Scientist: What surface does this 86-residue minibinder cover on its target, a DUF2691 family protein from Paenibacillaceae?

The target sequence: MKRGIQFQIPNEYGSFLGEILKPIKIADYDWFVGGEESYVVVENSLGDSLFPDRVMGMAGEELQQMIDGNNYYLIFANLKAYPRGATIIDIETYEDYAESECRLALLVIDSSYVAVYIKDAEKREEMLEHIKRLGYEALHYITDDNDVRTKLSVW

The starting binder: GYRLPSGIPVRVDGRRRLVPPQEILDAVDRYIRDNPDLVPVEVSLFRIPNANGRPEYLARINDENGSSVLVTYDADTFEVATVRRQ

A model of the two together, with the target as the first chain:
């Protein structure tokens, strides 16, 4: 079964989260924002942390402004989308994710590796085509057979 | 895991694939020694690009009071490039 997609972004400053999530109506969800190691870039130097400390329910409008309104450097990012009003939990495993109300999980790892888990098959296919059009490297499906991740987290 | 010469633990980038050269560990340890007001409990170390895409190291020095200092180093010379309190 297809779980999501993974690919690699350049190890560069940019607005990659806004580019990646463009097919997603971010404002339609409430978001878990995990402990993050990502920084706003000002004048080609690292500034403040891009995200606050762990947040159990950031409004999608706020997340949208953060990832579209800034130039940043991603080292780790952990974003999980829930339907508005859902009880947001800290998901540890793929099994927890699969049984939860979470609809999408995005992980950035080691400044370059991106995993996007999407439950809705049609939205997952739209994301694959979107990432293909962007030209990011090493694009492929995450499946039940190839997913070696023991935790749905950046650490 | 890694440690500074002073014994402070170092958490490295990602899936433990970063192997920090001794020079960056020495440089971070020297910075801490030169700034004795710091009471560091941990350093997080990452490989990052610089202004021209040239690699740098980022050291986040986590103080026991919950504050941190961000120090970037040129990856070729190990000289401090920027310092920012967070």
């Amino acid at each position: 079964m297809k779980r999501g997609i993974q690919f690699q972004i350049p190890n560069e400053y940019g607005s990659f989260l806004g580019e990646i999530l463009k097919p997603i109506k971010i404002a339609d969800y409430d978001w878990f924002v995990g402990g993050e190691e990502s920084y706003v870039v000002v004048e080609n130097s690292l500034g403040d942390s891009l995200f606050p400390d762990r947040v159990m329910g950031m409004a999608g409008e706020e997340l949208q402004q953060m990832i579209d309104g800034n130039n940043y450097y991603l080292i780790f990012a952990n974003l999980k989308a829930y339907p508005r009003g859902a009880t947001i939990i800290d998901i540890e495993t793929y099994e927890d994710y699969a049984e939860s109300e979470c609809r999408l999980a995005l992980l950035v790892i080691d400044s370059s590796y991106v995993a996007v888990y999407i439950k809705d098959a049609e939205k997952r296919e739209e994301m694959l085509e979107h990432i293909k059009r962007l030209g990011y490297e090493a694009l492929h499906y995450i499946t039940d057979d190839n997913d070696v991740r023991t935790k749905l987290s950046v650490w | 895991g890694y440690r500074l010469p002073s014994g402070i633990p170092v958490r490295v980038d990602g899936r433990r694939r970063l192997v920090p050269p001794q020079e960056i560990l020495d440089a971070v340890d020297r910075y801490i020694r030169d700034n004795p007001d710091l009471v560091p409990v941990e350093v997080s170390l990452f490989r990052i690009p610089n202004a021209n895409g040239r690699p740098e190291y980022l050291a986040r020095i986590n103080d026991e009071n919950g504050s941190s200092v961000l120090v970037t180093y040129d990856a070729d010379t190990f000289e401090v490039a920027t310092v920012r309190r967070q």

Colleague: It covers strands bearing the target's Tyr39, Leu46, Tyr73, Ile75 and Phe76, along with neighboring loops. The acidic Glu37, Asp48 and Asp110 accompany these hydrophobic groups. All structures and binding effects here are computed rather than measured, however plausible they seem.

Scientist: What does the trial with R15K/F46R do?

Colleague: It is predicted to boost binding and becomes the current lead. On binder strand 3, Phe46 lies against the target's Glu37, Ile75 and Phe76. Arg46 keeps Ile75, adding a salt bridge to Asp110 and a hydrogen bond to Ser111. In a binder loop, Lys15 gives up the target's Tyr113 but escapes the like charge of Arg149. Either replacement could be responsible.

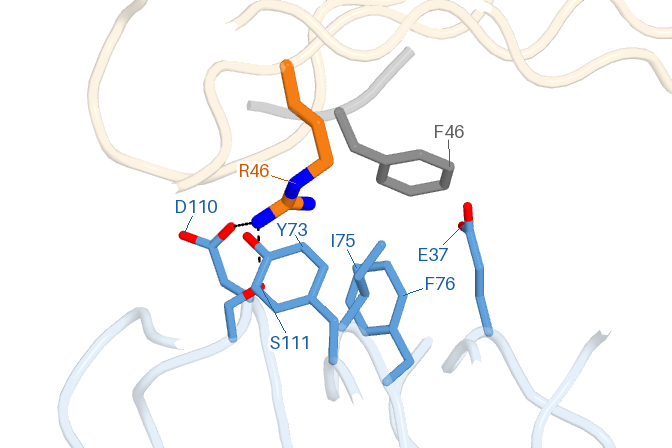
F46R is shown near target Glu37, Ile75 and Asp110, with the old side chain gray, the new one orange and target residues blue. The close-ups each come from a single predicted structure, whose polar contacts are dashed; a bond that most other predictions lack is treated as absent in the text.

Scientist: How about I48M/A51L/L58Y?

Colleague: The modelled interaction gets much weaker. In the current lead, Ile48 on strand 3, Ala51 in a loop and Leu58 on strand 4 meet the target's Tyr73, Asn44 and Leu46, respectively. Longer or bulkier side chains may not fit, but the variant cannot be placed reliably.

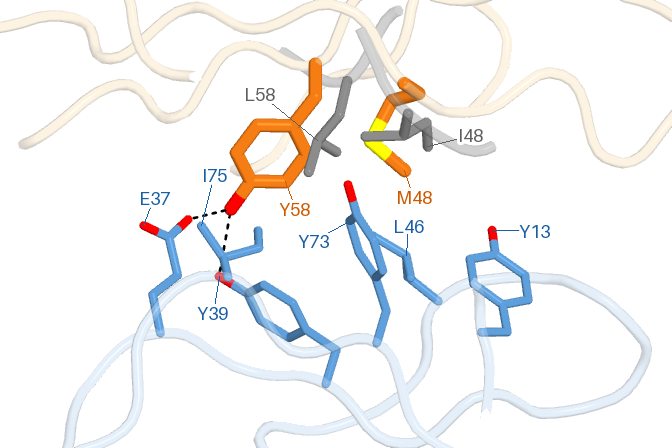
L58Y and I48M appear with target Tyr39, Leu46 and Tyr73.

Scientist: And restoring phenylalanine with R46F?

Colleague: That is computed to be unfavorable, and the binding arrangement becomes uncertain. Phenylalanine cannot make arginine's polar links to the target's Asp110 and Ser111. Since the binder's Lys15 stays, this suggests that Arg46 contributes to the earlier gain.

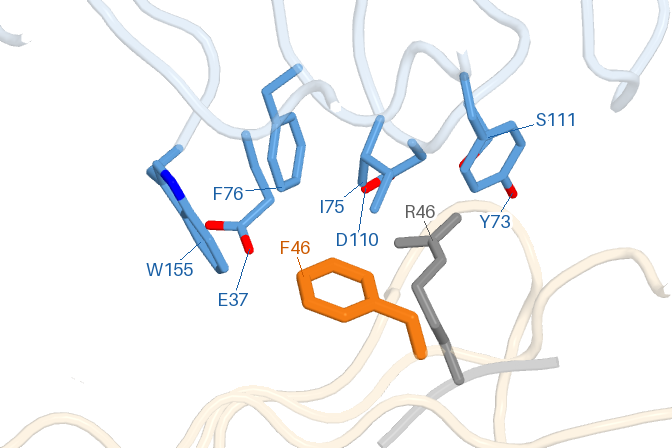
R46F is drawn among target Ile75, Phe76, Asp110 and Ser111.

Scientist: What happens with R46V/Q86L?

Colleague: The pair is predicted to diminish binding. Valine lacks arginine's reach and charge, while leucine removes the side chain of the binder's terminal Gln86, a residue that hydrogen-bonds to the target's Gly47 backbone. No dependable structure emerges, and the two effects cannot be separated.

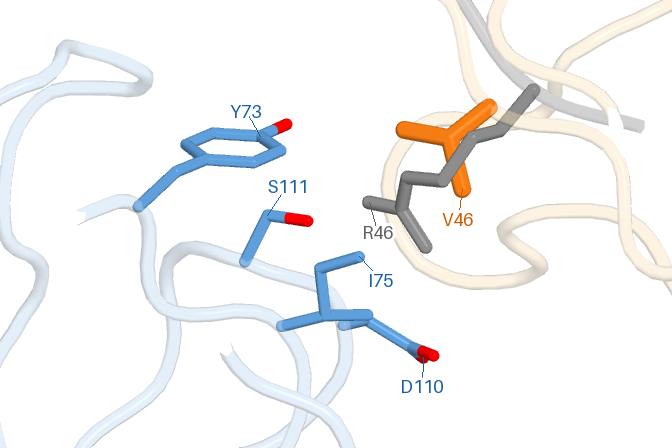
R46V is shown beside target Ile75, Asp110 and Ser111.

Scientist: And R16L/R46H?

Colleague: The modelled interaction gets weaker. The binder's loop residue Arg16 touches the target's Asn11 and hydrogen-bonds to Ser112, whereas leucine finds no lasting partner. The binder's His46 keeps target Ile75 and hydrogen-bonds to Glu37, but lets go of Asp110 and Ser111. Lost polar contacts at either position may matter.

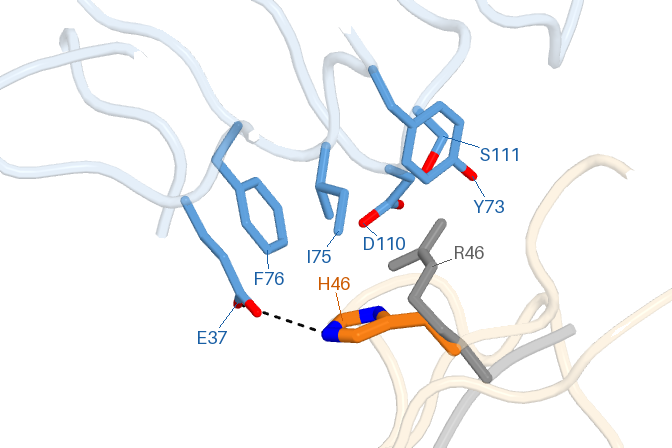
R46H appears near target Glu37, Ile75 and Asp110.

Scientist: What comes of P49Y/R60V/R84H?

Colleague: Predicted binding falls sharply, and the binder's placement is unclear. In the current lead, Pro49 on strand 3 nestles among the target's Asn11, Glu12, Tyr13 and Tyr73. The binder's Arg60 on strand 4 and Arg84 on strand 6 form salt bridges to target Glu37 and Asp48. Tyrosine may crowd the proline's site, or the lost charges may be costly.

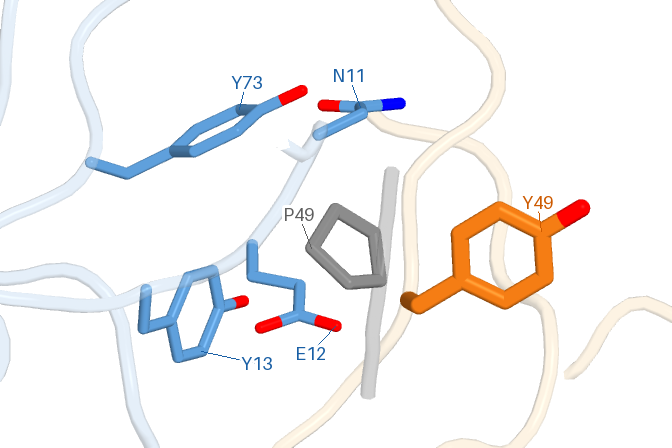
P49Y is overlaid on the earlier design's pose beside target Asn11, Glu12, Tyr13 and Tyr73.

Scientist: What about R84H alone?

Colleague: It is computed to be favorable and joins the current lead. The binder's His84 still rests on the target's Gly47, exchanging the salt bridge with Asp48 for a hydrogen bond. A compact ring may suit this strand better than a long, flexible chain. That points toward the other replacements in the previous trial.

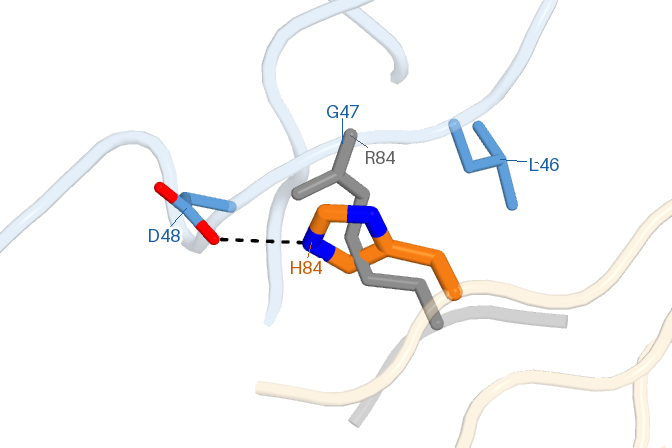
R84H is shown against target Leu46, Gly47 and Asp48.

Scientist: How does D13P/K15R/N50D fare?

Colleague: The modelled interaction gets stronger, so all three carry forward. In the binder's loop, Pro13 removes a negative charge near the target's Glu37 and grazes Asp110 and Trp155. Restored Arg15 trades target Ile109 for Asp110 and Tyr113, keeping a backbone hydrogen bond to Asp110 but again approaching Arg149. On strand 3, Asp50 brushes target Tyr13, where asparagine has no regular contact. Elsewhere, the binder's Thr82 meets target Ser45, and Arg46 loses its bond to target Ser111. Relieved repulsion is a plausible cause, though no replacement is isolated.

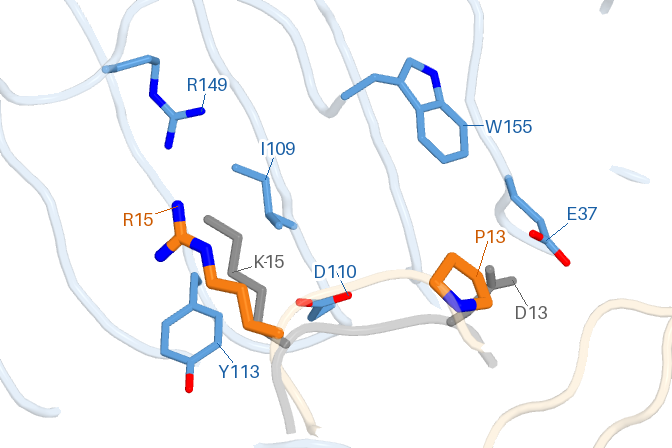
K15R and D13P appear with target Glu37, Asp110, Tyr113 and Arg149.

Scientist: What does L70I do?

Colleague: It is predicted to diminish binding greatly. Either side chain on binder strand 5 contacts the target's Tyr39, although the binder's Thr82 now leaves target Ser45. Branching closer to the backbone might shift the fit, but the contacts do not explain so large a loss.

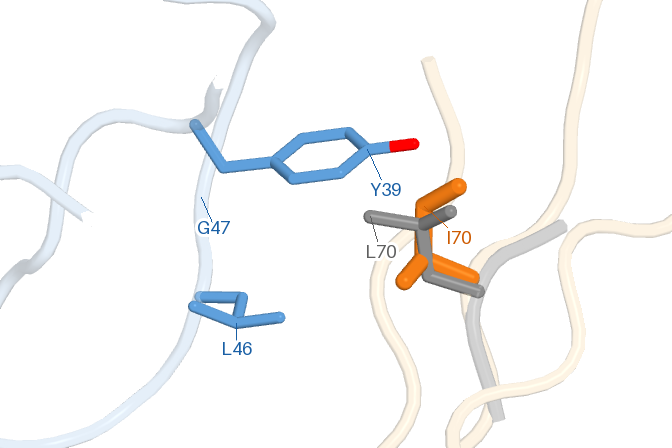
L70I is drawn with target Tyr39, Leu46 and Gly47.

Scientist: And D50E?

Colleague: That is computed to be strongly unfavorable. Glutamate keeps the charge but loses the light touch on the target's Tyr13. The binder's Pro49 loses its backbone hydrogen bond to that tyrosine and trades target Asn11 for Glu12, while the binder's Ala51 also leaves Tyr13. The extra length seems to unsettle this segment, even though Arg46 regains target Ser111.

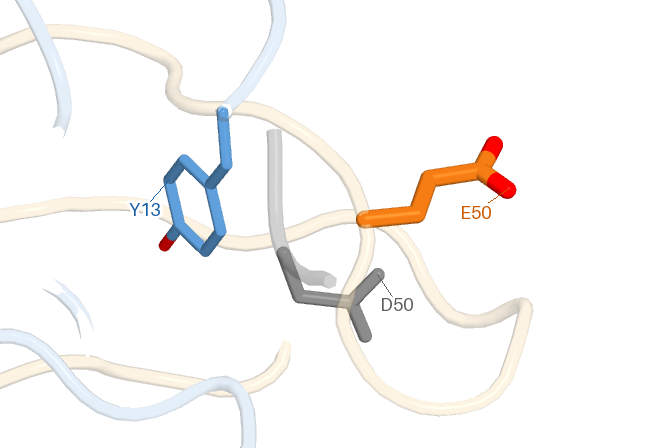
D50E is shown beside target Tyr13.

Scientist: What is the effect of H84Q?

Colleague: The modelled interaction gets far weaker. Glutamine still touches the target's Gly47 and hydrogen-bonds to Asp48, but lacks histidine's packing against Asp48, and the binder's Thr82 parts from target Ser45. The ring's shape may matter beyond its hydrogen bonding.

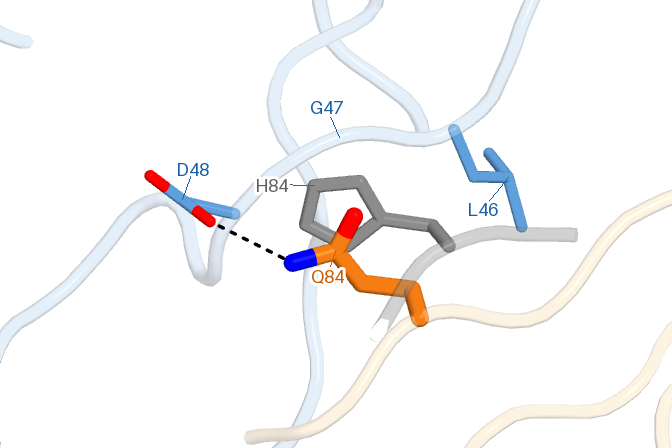
H84Q appears against target Leu46, Gly47 and Asp48.

Scientist: How about R15W/D50H/H84N?

Colleague: A large drop in binding is predicted. The binder's Trp15 lies against target Ile109 and Tyr113 and keeps the backbone bond to Asp110. However, His50 and Ala51 disengage from target Tyr13, and the shorter Asn84 retains target Gly47 without Asp48. These losses echo the single replacements at 50 and 84, so tryptophan's own effect is unknown.

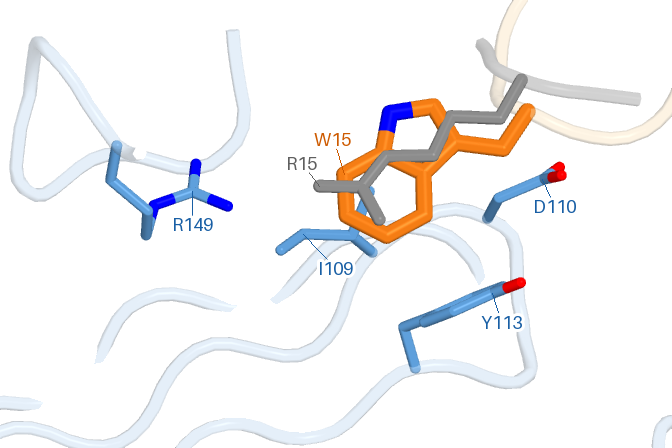
R15W is shown with target Ile109, Asp110, Tyr113 and Arg149.

Scientist: And R46M?

Colleague: It is predicted to boost binding and enters the current lead. Methionine keeps the target's Ile75 while giving up arginine's salt bridge, which by now is with Glu37. The binder's Pro13 settles against target Phe76, and Arg16 switches its hydrogen bond from target Ser112 to Ser111. Charge at 46 thus looks dispensable. A long, flexible chain beside Ile75 may be what methionine and arginine offer over phenylalanine, valine and histidine.

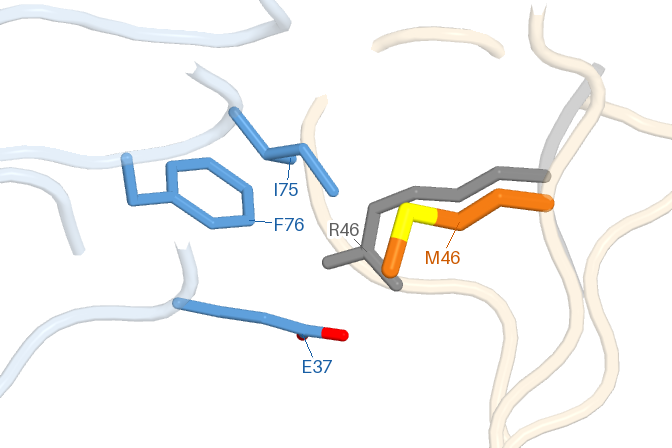
R46M is drawn near target Glu37, Ile75 and Phe76.

Scientist: What happens with P49F/A51Y/H84K?

Colleague: The combination is computed to be highly unfavorable. Phenylalanine at 49 moves the backbone hydrogen bond from target Tyr13 to Tyr73, tyrosine at 51 keeps target Tyr13 and Asn44, and lysine at 84 swaps hydrogen bonding to target Asp48 for a salt bridge. The binder's Arg16 loses its hydrogen bonds to target Asp110 and Ser111, although Arg60 gains a salt bridge to target Glu37. Added bulk or the missing histidine ring could be responsible.

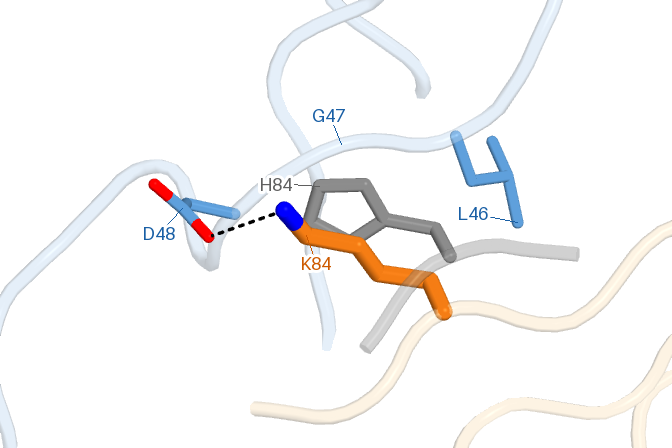
H84K appears beside target Leu46, Gly47 and Asp48.

Scientist: And P49V/S67G?

Colleague: Predicted binding is essentially unchanged, so the current lead stays. Valine preserves proline's contacts with the target's Asn11 and Tyr73, while the backbone hydrogen bond moves from Tyr13 to Tyr73. On binder strand 5, neither serine nor glycine at 67 consistently reaches the target. A small nonpolar residue may suffice at 49.

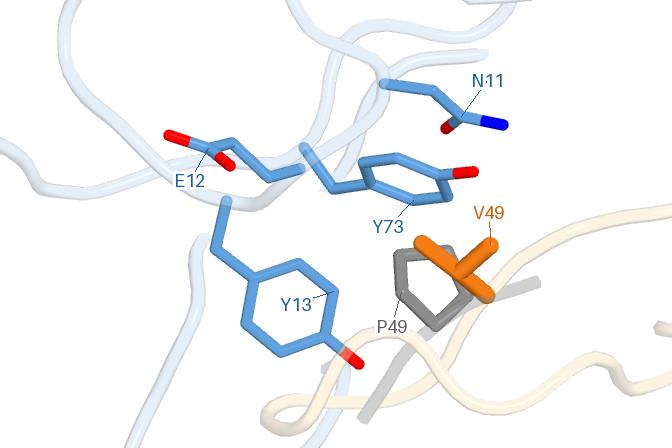
P49V is shown among target Asn11, Glu12, Tyr13 and Tyr73.

Scientist: Which design ranks highest overall?

Colleague: The one carrying D13P/F46M/N50D/R84H relative to the start, with position 15 back at arginine. Its modelled interaction is far stronger than the starting binder's, and its interface is predicted with confidence.

Its sequence: GYRLPSGIPVRVPGRRRLVPPQEILDAVDRYIRDNPDLVPVEVSLMRIPDANGRPEYLARINDENGSSVLVTYDADTFEVATVHRQ

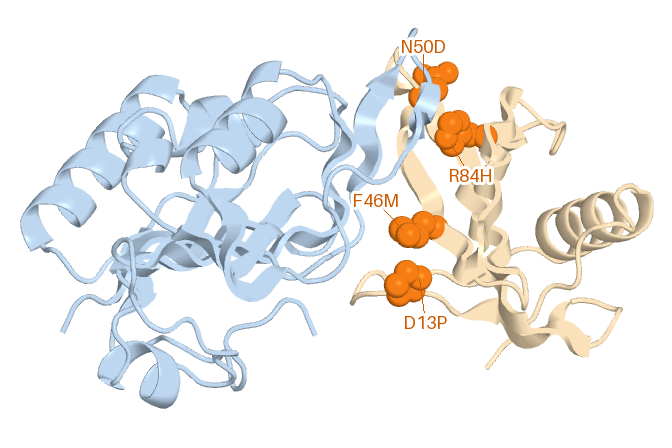
The whole final complex has the target in pale blue and the binder in pale orange, with side chains that differ from the start as orange spheres.

Scientist: So what does this target want from a binder?

Colleague: The predictions favor a nonpolar center, with the binder's Met46, Ile48, Leu58 and Leu70 against the target's Ile75, Tyr73, Leu46 and Tyr39, respectively. Around target Tyr13, they favor compact residues: proline or valine at 49, aspartate at 50 and alanine at 51. At 84, they prefer histidine, which both packs against and hydrogen-bonds to target Asp48. In the binder's loop, Pro13 covers target Phe76, while Arg15 and Arg16 hydrogen-bond to target Asp110.

They disfavor phenylalanine at 46 and, less certainly because those replacements come in groups, bulky residues at 49 and 51 or an acid at 13. Similar chemistry is no guarantee here: L70I, D50E and H84Q each sharply diminish predicted binding.